Design review of an antibody Fv against a bacterial monooxygenase

A loop glutamate marked the site on this bacterial monooxygenase, projecting beside a mostly helical surface. In the starting antibody Fv, the heavy chain gathered around this glutamate, while the light chain met a lysine on the adjoining helix.

Target sequence: MITAVVRYKLPSQIDHATCREHFHKIAPNFREVTGLISKHFVWSQSGWAGGVYQWEGIEDAKAFYTGPWLDGIIQRYGMKPQIDLYEVFAVTDNTSGKVELFKETVASK

Starting Fv: VH: QVQLVQSGAEVKKPGSSVKVSCKASGYTTIDVIFSWVRQAPGQGLEWIGGILLNKDKTNYNAKFQGRVTITVDKSTTTAYMELSSLRSEDTAVYFCARRELGLDDPPPLVWGQGTTVTVSS VL: DIQMTQSPSSLSASVGDRVTITCKASQSIIYGVAWYQQKPGKAPKFLIYADEFYGSGVPDRFSGSGSGTDFTLTISSLQPEDFATYFCQQYDGTRLTFGQGTKLEIK

Predicted structure:
């Protein structure tokens, strides 16, 4: 499992309400993206926005962030997004009441 | 940019089956949904079902469940819809449509030209 | 499943008129709706998604609005080429839900 943190600075003409409304309109298009478990569409009072993604594996994440999505982000926000990928070692999910532990991806059953 | 080309018109008898093809060109991603939609003469658009290309995951309108099969050939980027046990009320224009997933500017459905299927005795 | 109820079912108007077509969802939806134009014997043509995402070559006279259950397509000054049938459409994963259509006739 991979967590990706994506951040970009909003141009001054994109305020909190504009950002929120945009994210509401595009969120459904992320359903069923290959390897995507979830995406949180996020805004900060610092004027930065982005997404926090959970991916099944790193290859799907890399393919996504180097594909058409990247060009769209650069076009909309006028900057290259900051993208940081993290290997996930454990997940505590209090909604389901489960704790998942992850090991290295080497051929395990 | 993406174009969908469908197979030609078909005339069928009741009780038979029809298989319509939809070939996509200019396309480089597997994060797409192919959908099938029909329009009977003078009627609105009716969703039949769709296939998520990357997972070969199908979903059907319950009205057609058991009579329709949607498949995709990834090597040729061709989607197929087969409708069996045809009735006269299945006479319609059958459209394929496609959309990409995971874009911040969500693209529209791209539509094929339509395939007329006529079911008559 | 969400149902989309479109009104009116048909409408007659003159060139230059302002035209409004509505879609009502059976449940509140957080997302926008798509609008399509269809001319006889042709596949639907994408116009606009929500109030923001225009199809290629779609004129400024087309606009979308609404939220929750009520959505509107407006043509601000009707042109002769705008007579067609108009559909709203909502996405739900792989499912598509369409309004039943509005036939726009030019007097």
């Amino acid at each position: 499992m991979i967590t990706a943190v994506v951040r970009y600075k909003l141009p001054s003409q994109i305020d909190h309400a504009t950002c929120r409304e945009h994210f509401h309109k595009i969120a459904p298009n992320f359903r069923e993206v290959t390897g995507l478990i979830s995406k949180h569409f996020v805004w900060s009072q610092s004027g930065w926005a982005g997404g926090v993604y959970q991916w099944e594996g790193i290859e799907d994440a890399k393919a996504f962030y180097t594909g058409p999505w990247l060009d769209g982000i650069i076009q909309r926000y006028g900057m290259k997004p900051q993208i940081d990928l993290y290997e996930v070692f454990a997940v505590t999910d209090n909604t389901s009441g489960k704790v998942e532990l992850f090991k290295e991806t080497v051929a395990s059953k | 940019q993406v174009q969908l080309v469908q197979s030609g018109a078909e005339v069928k008898k009741p009780g038979s089956s029809v298989k319509v093809s939809c070939k996509a060109s200019g396309y480089t991603t597997i994060d797409v949904i192919f959908s099938w939609v029909r329009q009977a003469p003078g009627q609105g658009l009716e969703w039949i079902g769709g296939i998520l290309l990357n997972k070969d995951k199908t979903n059907y309108n319950a009205k057609f469940q058991g009579r329709v099969t949607i498949t995709v050939d990834k090597s040729t980027t061709t989607a197929y819809m087969e409708l069996s046990s045809l009735r006269s009320e299945d006479t319609a224009v059958y459209f394929c449509a496609r959309r990409e997933l995971g874009l911040d500017d969500p693209p529209p459905l791209v539509w094929g030209q339509g395939t007329t299927v006529t079911v008559s005795s | 499943d969400i149902q989309m109820t479109q009104s009116p079912s048909s409408l007659s108007a003159s060139v230059g008129d302002r035209v409004t077509i509505t879609c009502k969802a059976s449940q509140s939806i957080i997302y926008g709706v798509a609008w399509y134009q269809q001319k006889p014997g042709k596949a639907p043509k994408f116009l606009i998604y929500a109030d923001e995402f225009y199809g290629s070559g779609v004129p400024d006279r087309f606009s979308g609005s609404g939220s929750g259950t009520d959505f509107t397509l407006t043509i601000s000054s009707l042109q002769p080429e705008d007579f067609a049938t108009y559909f709203c459409q909502q996405y739900d994963g792989t499912r598509l839900t369409f309004g039943q259509g509005t036939k726009l006739e030019i007097k």

All structures and binding outcomes here were computed, and none was measured. Residues are numbered sequentially along each chain, without an antibody numbering scheme. Each candidate was compared with its parent, the best design up to that point.

1. Heavy-chain K55H/K57D replaced a lysine salt-bridged to target Glu32 and another that grazed it. The changes yielded a binder predicted to grip far less firmly than the parent. No reliable pose emerged, but removing positive charge and adding an acid beside a glutamate was probably unfavorable.

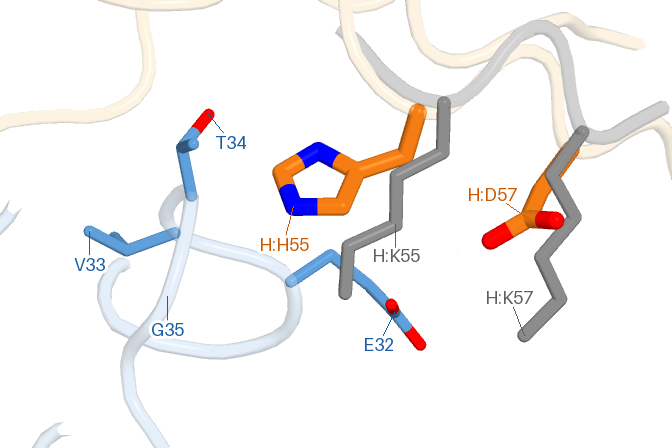
Heavy-chain K55H/K57D overlaid on the parent's pose near target Glu32 and Thr34, with old side chains gray, new ones orange and target residues blue. Dashes in these pictures mark polar contacts in a single prediction; the text follows the consensus of the predictions, so the two can differ.

2. Heavy-chain L52R/K55R/G102S/L103D altered the leucine and lysine at target Glu32, a glycine bonded backbone to backbone with target Asn29, and a leucine contacting target Asn29 and Pro68. The set rendered the binder far less potent in predicted binding. It could not be placed with confidence; crowding at the glycine or an acid against the nonpolar proline may have contributed.

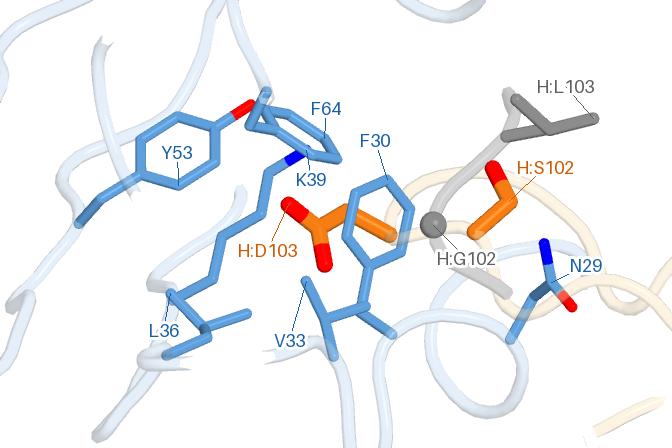
Heavy-chain G102S/L103D overlaid on the parent's pose near target Asn29, Phe30 and Phe64.

3. Heavy-chain E100H/D104E changed a glutamate that brushed target Asn29 and an aspartate that lay against target Ile26 and Ile73 and hydrogen-bonded to Trp69. Carrying both, the binder was predicted to attach more firmly, and it became the parent. Heavy-chain Glu104 hydrogen-bonded to target His22 and Tyr77 and rested against Gly72 and Ile73, while the heavy-chain His100 backbone bonded to target Asn29. The extra methylene at position 104 plausibly let the carboxylate reach better partners.

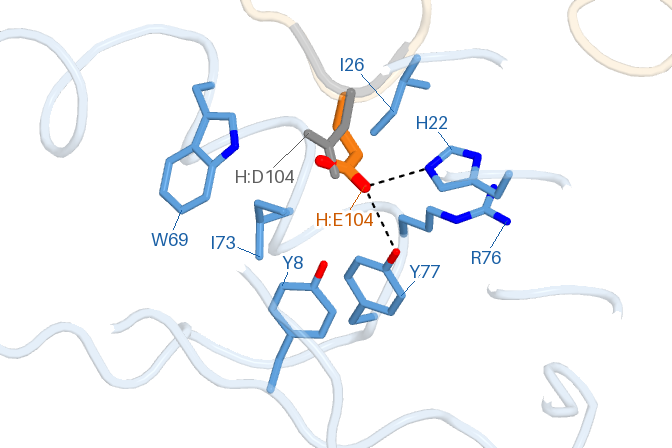
Heavy-chain D104E among target His22, Ile26, Trp69, Ile73 and Tyr77.

4. Heavy-chain T29Y/L103V changed residues that both rested on target Pro68. With these introduced, predicted affinity held about steady, and the parent was kept. Both replacements still met the proline, which suggested some latitude in side-chain size there. At target Glu32, a salt bridge was gained and a hydrogen bond lost.

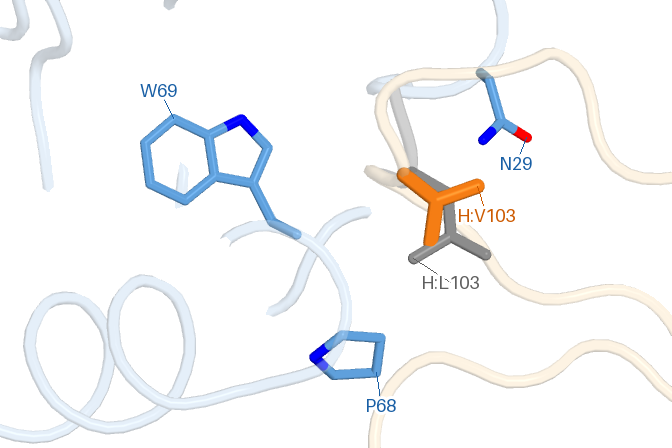
Heavy-chain L103V beside target Asn29, Pro68 and Trp69.

5. Heavy-chain L103I/E104D reshaped the leucine on target Pro68 and shortened the glutamate bonded to target His22 and Tyr77. Against the parent, this candidate was predicted to bind more weakly. The isoleucine kept the proline contact, but the aspartate lost those hydrogen bonds and settled against target Ile26 and Ile73. This again pointed to the glutamate's reach, although the isoleucine may have shared the cost.

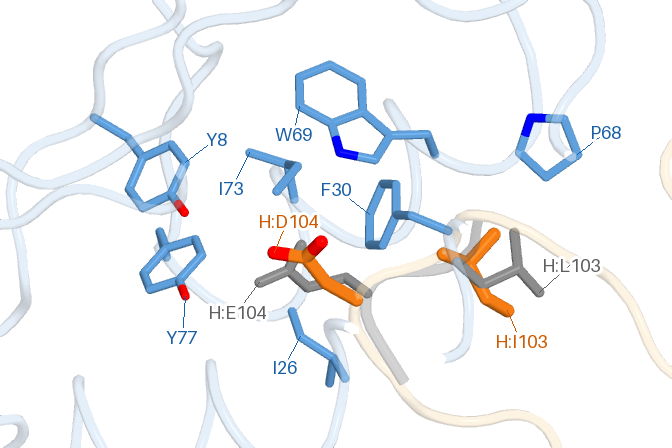
Heavy-chain L103I/E104D near target Ile26, Pro68, Ile73 and Tyr77.

6. Heavy-chain L52V/R99S trimmed a leucine lying against target Glu32 and an arginine that scarcely reached target Asn29. Introducing them sharply lowered predicted affinity. The valine kept its contact, the serine made no lasting one, and neighbors gained some, so the contacts did not explain the loss. The arginine may have supported the shape of CDR-H3.

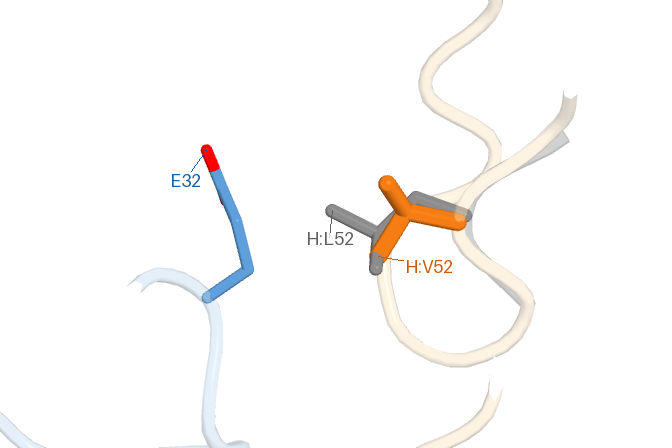
Heavy-chain L52V beside target Glu32.

7. Heavy-chain N54D/P106G changed an asparagine bonded to target Glu32 and Thr34 and a proline on target Ile26. Alongside, light-chain D51R/F53W changed an aspartate paired with target Lys25 and a phenylalanine against target His22 and Lys25. Together they yielded a binder expected to grip far less firmly, with no dependable pose. Like charges facing target Glu32 and Lys25, and a looser CDR-H3, were plausible causes.

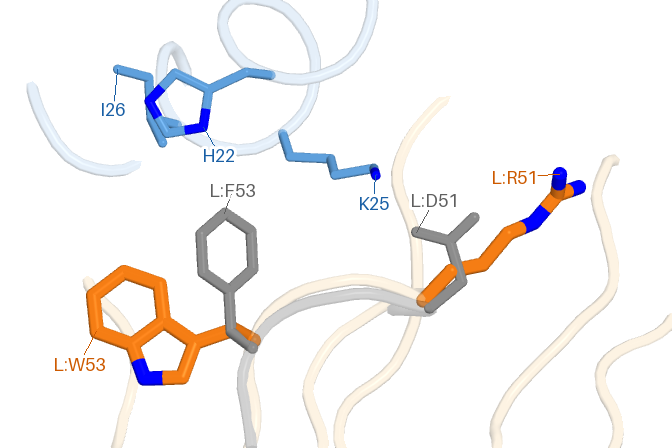
Light-chain D51R/F53W overlaid on the parent's pose near target His22, Lys25 and Ile26.

8. Heavy-chain Y27H/G102A replaced a tyrosine on target Pro68 and the glycine bonded to the backbone of target Asn29. The pair rendered the binder far less potent in modelled binding, and its placement was uncertain. Even a methyl group may have obstructed the close approach of the backbones, though the tyrosine change could also have mattered.

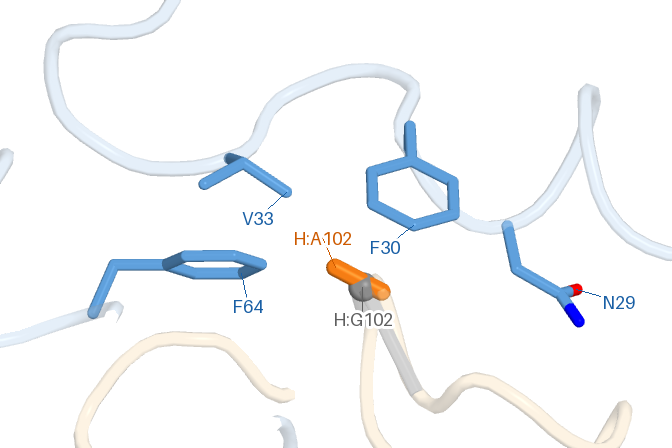
Heavy-chain G102A near target Asn29, Phe30, Val33 and Phe64.

9. Heavy-chain D31N/H100D changed an aspartate that touched target Val33 and hydrogen-bonded to Thr34, and a histidine whose backbone bonded to target Asn29. Carrying these, the binder was predicted to attach more firmly, and both went forward. The new residues kept those hydrogen bonds, while heavy-chain Asn54 lost its bond to target Glu32. The contacts left the gain unexplained; moving a negative charge away from the target's Glu32 loop perhaps helped.

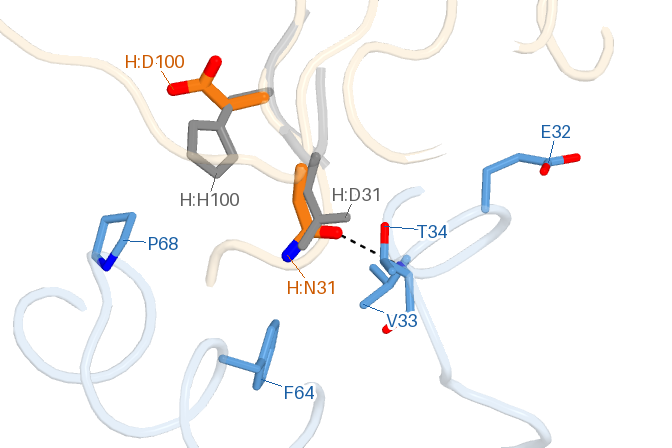
Heavy-chain D31N/H100D with target Glu32, Val33, Thr34 and Pro68.

10. Heavy-chain N54T/K57N/G102Y altered the asparagine bonded to target Thr34, a lysine skimming target Glu32 and the glycine at target Asn29, while light-chain D51E lengthened the acid paired with target Lys25. With these introduced, predicted affinity fell steeply. No trustworthy pose was found. An aromatic ring in the glycine's tight space seemed the likeliest cause.

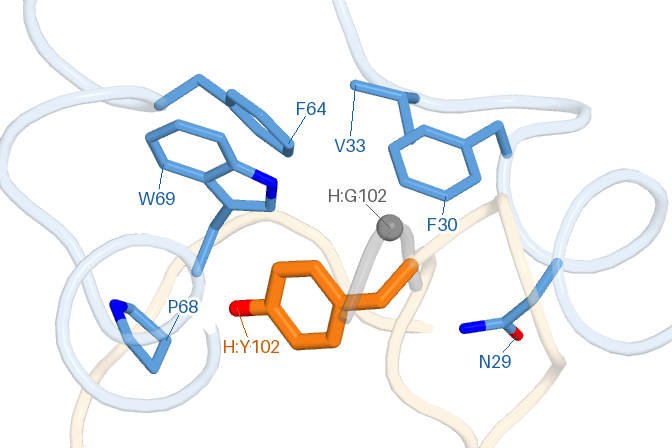
Heavy-chain G102Y overlaid on the parent's pose near target Asn29, Phe30, Phe64 and Trp69.

11. Heavy-chain D100T/L103Y replaced the aspartate whose backbone bonded to target Asn29 and the leucine on target Pro68. Set against the parent, the candidate bound far more weakly in the prediction. The threonine lost the bond, the tyrosine stayed on the proline, and heavy-chain Glu104 left target Gly72. The bulky ring may have shifted CDR-H3, at a cost that new contacts with target Lys25 and Arg76 did not repay.

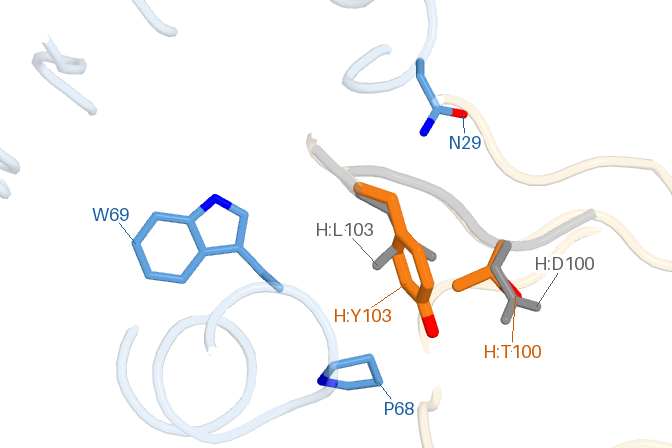
Heavy-chain D100T/L103Y beside target Asn29, Pro68 and Trp69.

12. Heavy-chain Y27W/P106W/P107Q changed a tyrosine by then without stable contact, a proline on target Ile26 and a proline grazing target Asn29; light-chain Y31F changed a tyrosine on target Pro28. Introducing them greatly lowered computed affinity. The phenylalanine kept its contact, but heavy-chain Trp106 lost target Ile26, and the other replacements made no lasting contact. Light-chain Glu52 also lost its salt bridge to target Arg76. Exchanging a compact, rigid proline for tryptophan probably distorted CDR-H3.

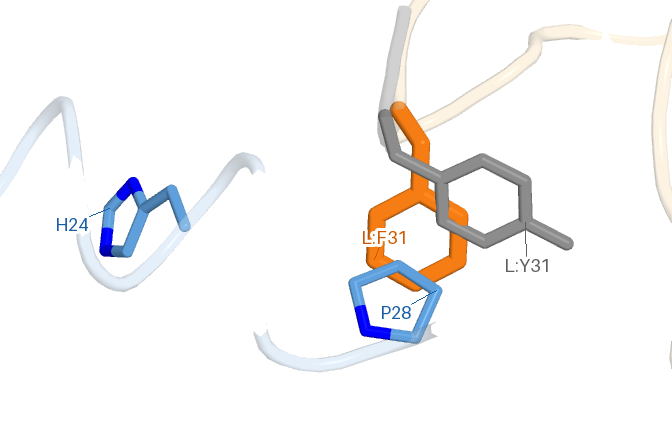
Light-chain Y31F beside target His24 and Pro28.

13. Heavy-chain N54G/L103V changed the asparagine bonded to target Thr34 and the leucine on target Pro68; light-chain I30E/Y31T changed an unengaged isoleucine and the tyrosine on target Pro28. They yielded a binder predicted to grip more firmly, which became the parent. Light-chain Glu30 formed a salt bridge with target Arg31 and the threonine kept the proline contact, while the glycine and valine touched the target only lightly. The new charge pair may have helped, as may the reduced bulk, but neither was isolated.

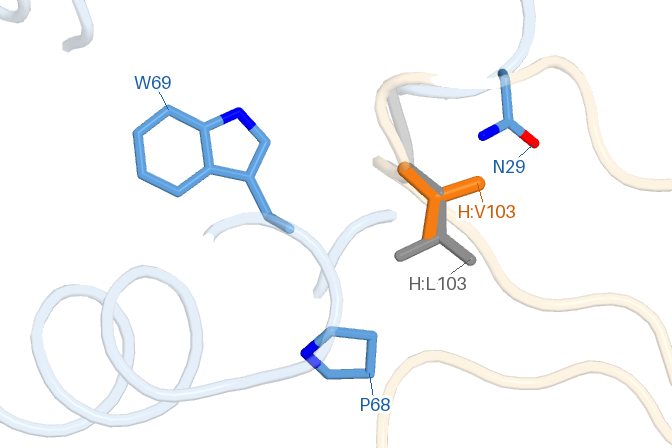
Heavy-chain L103V near target Asn29, Pro68 and Trp69.

14. Heavy-chain E104K and light-chain D51N removed, respectively, the acid bonded to target His22 and Tyr77 and an acid paired with target Lys25. They rendered the binder far less potent in predicted binding. The lysine lay against target Gly72 and Arg76 without those hydrogen bonds, and the asparagine made no stable contact. This basic side of the site appeared to favor carboxylates.

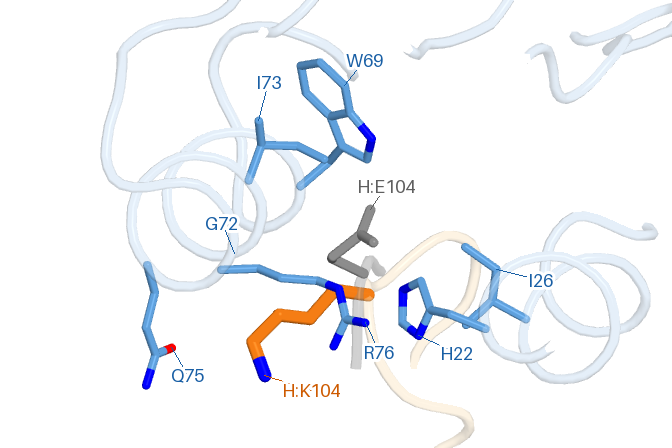
Heavy-chain E104K among target His22, Gly72, Ile73 and Arg76.

15. Heavy-chain P107Q replaced a proline resting on target Asn29, and light-chain E30S replaced the glutamate paired with target Arg31. Carrying both, the binder was predicted to attach with about equal firmness, so the parent stayed. Both contacts disappeared, and the serine only brushed target Pro28. The salt bridge therefore seemed dispensable, and a doubtful sole explanation for the gain in candidate 13.

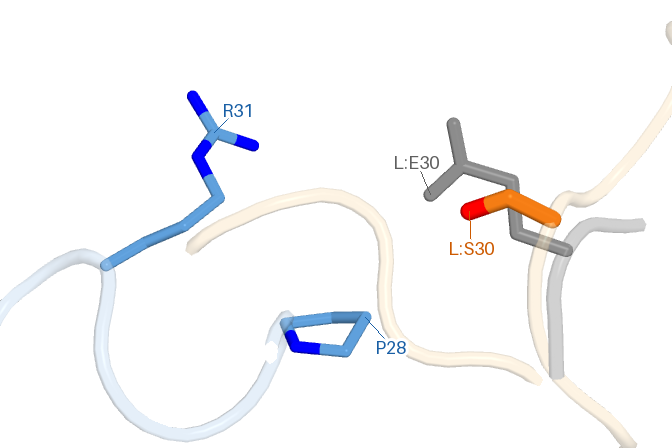
Light-chain E30S beside target Pro28 and Arg31.

16. Heavy-chain L52N/E104K changed the leucine against target Glu32 and the glutamate bonded to target His22 and Tyr77. With these introduced, predicted affinity fell. The asparagine bonded to the backbone of target Glu32, though heavy-chain Lys57 lost its salt bridge to that residue. Heavy-chain Lys104 kept a backbone bond to target His22 but lacked the glutamate's side-chain bonds, and its charge probably sat poorly beside target Arg76.

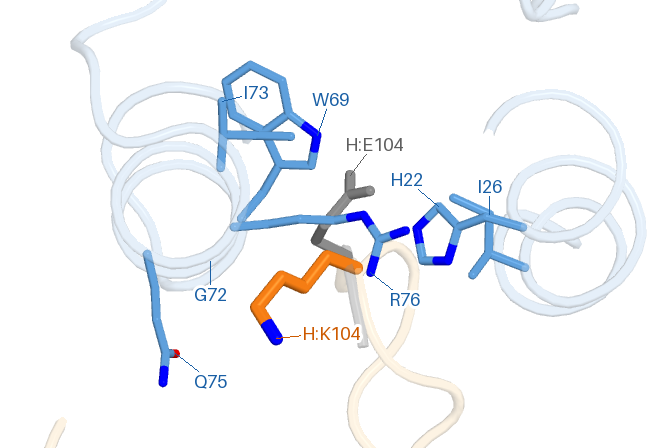
Heavy-chain E104K near target His22, Gly72, Gln75 and Arg76.

17. Heavy-chain K55H/G102M/V103K changed a lysine paired with target Glu32, the glycine bonded to target Asn29 and a valine loosely touching target Phe30, Pro68 and their neighbors; light-chain T31Y changed the threonine on target Pro28. Compared with the parent, this candidate was predicted to bind far more weakly. It had no convincing pose. Bulk at the glycine was again a suspect, along with a charge in largely nonpolar surroundings.

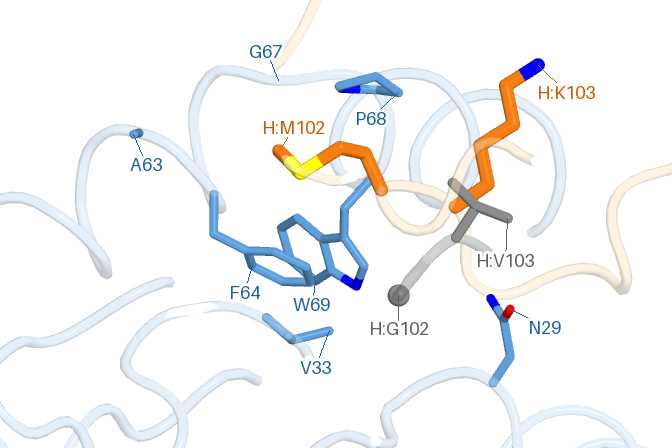
Heavy-chain G102M/V103K overlaid on the parent's pose near target Asn29, Phe64, Pro68 and Trp69.

Candidate 13 was the best design overall, combining heavy-chain D31N/N54G/E100D/L103V/D104E and light-chain I30E/Y31T relative to the start. It was predicted to bind far better than the starting Fv, with moderate confidence in the modelled interface.

Final Fv: VH: QVQLVQSGAEVKKPGSSVKVSCKASGYTTINVIFSWVRQAPGQGLEWIGGILLGKDKTNYNAKFQGRVTITVDKSTTTAYMELSSLRSEDTAVYFCARRDLGVEDPPPLVWGQGTTVTVSS VL: DIQMTQSPSSLSASVGDRVTITCKASQSIETGVAWYQQKPGKAPKFLIYADEFYGSGVPDRFSGSGSGTDFTLTISSLQPEDFATYFCQQYDGTRLTFGQGTKLEIK

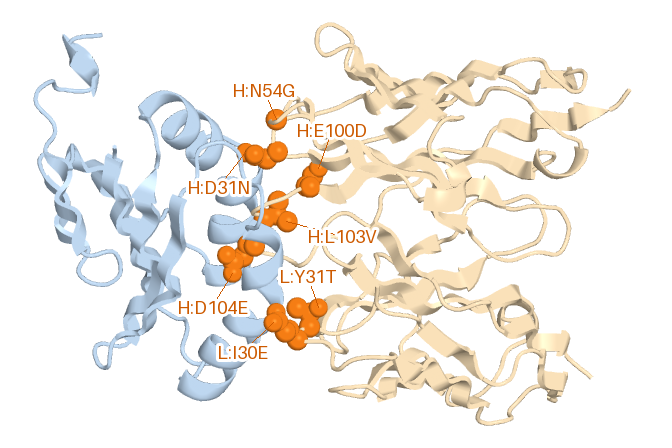
The whole final complex, with the target pale blue, the binder pale orange and side chains that differ from the start as orange spheres.

The predictions favored acids against the target's basic helical face: glutamate at heavy-chain 104, long enough to reach target His22 and Tyr77, and light-chain Asp51 and Glu52 at target Lys25, with the latter also reaching target Arg76. Around target Glu32 they favored keeping heavy-chain Lys55 and Lys57 for charge and Leu52 and Leu101 for packing, with a neutral heavy-chain Asn31 bonding to target Thr34. Between these patches, the preferred heavy chain had Gly102 against the backbone of target Asn29, valine or leucine at 103 near target Pro68, and Pro106 on target Ile26. Heavy-chain 29 and 107 and light-chain 30 appeared more forgiving.

The clearest thing to avoid was a side chain at heavy-chain 102, since every candidate carrying one lacked a reliable predicted pose. The predictions also went against aspartate or lysine at heavy-chain 104, charged or aromatic residues at heavy-chain 103, and replacement of heavy-chain Leu52, Lys55, Arg99 or Pro106 or of light-chain Asp51. Every candidate combined changes, so these preferences remain inferences about the individual positions.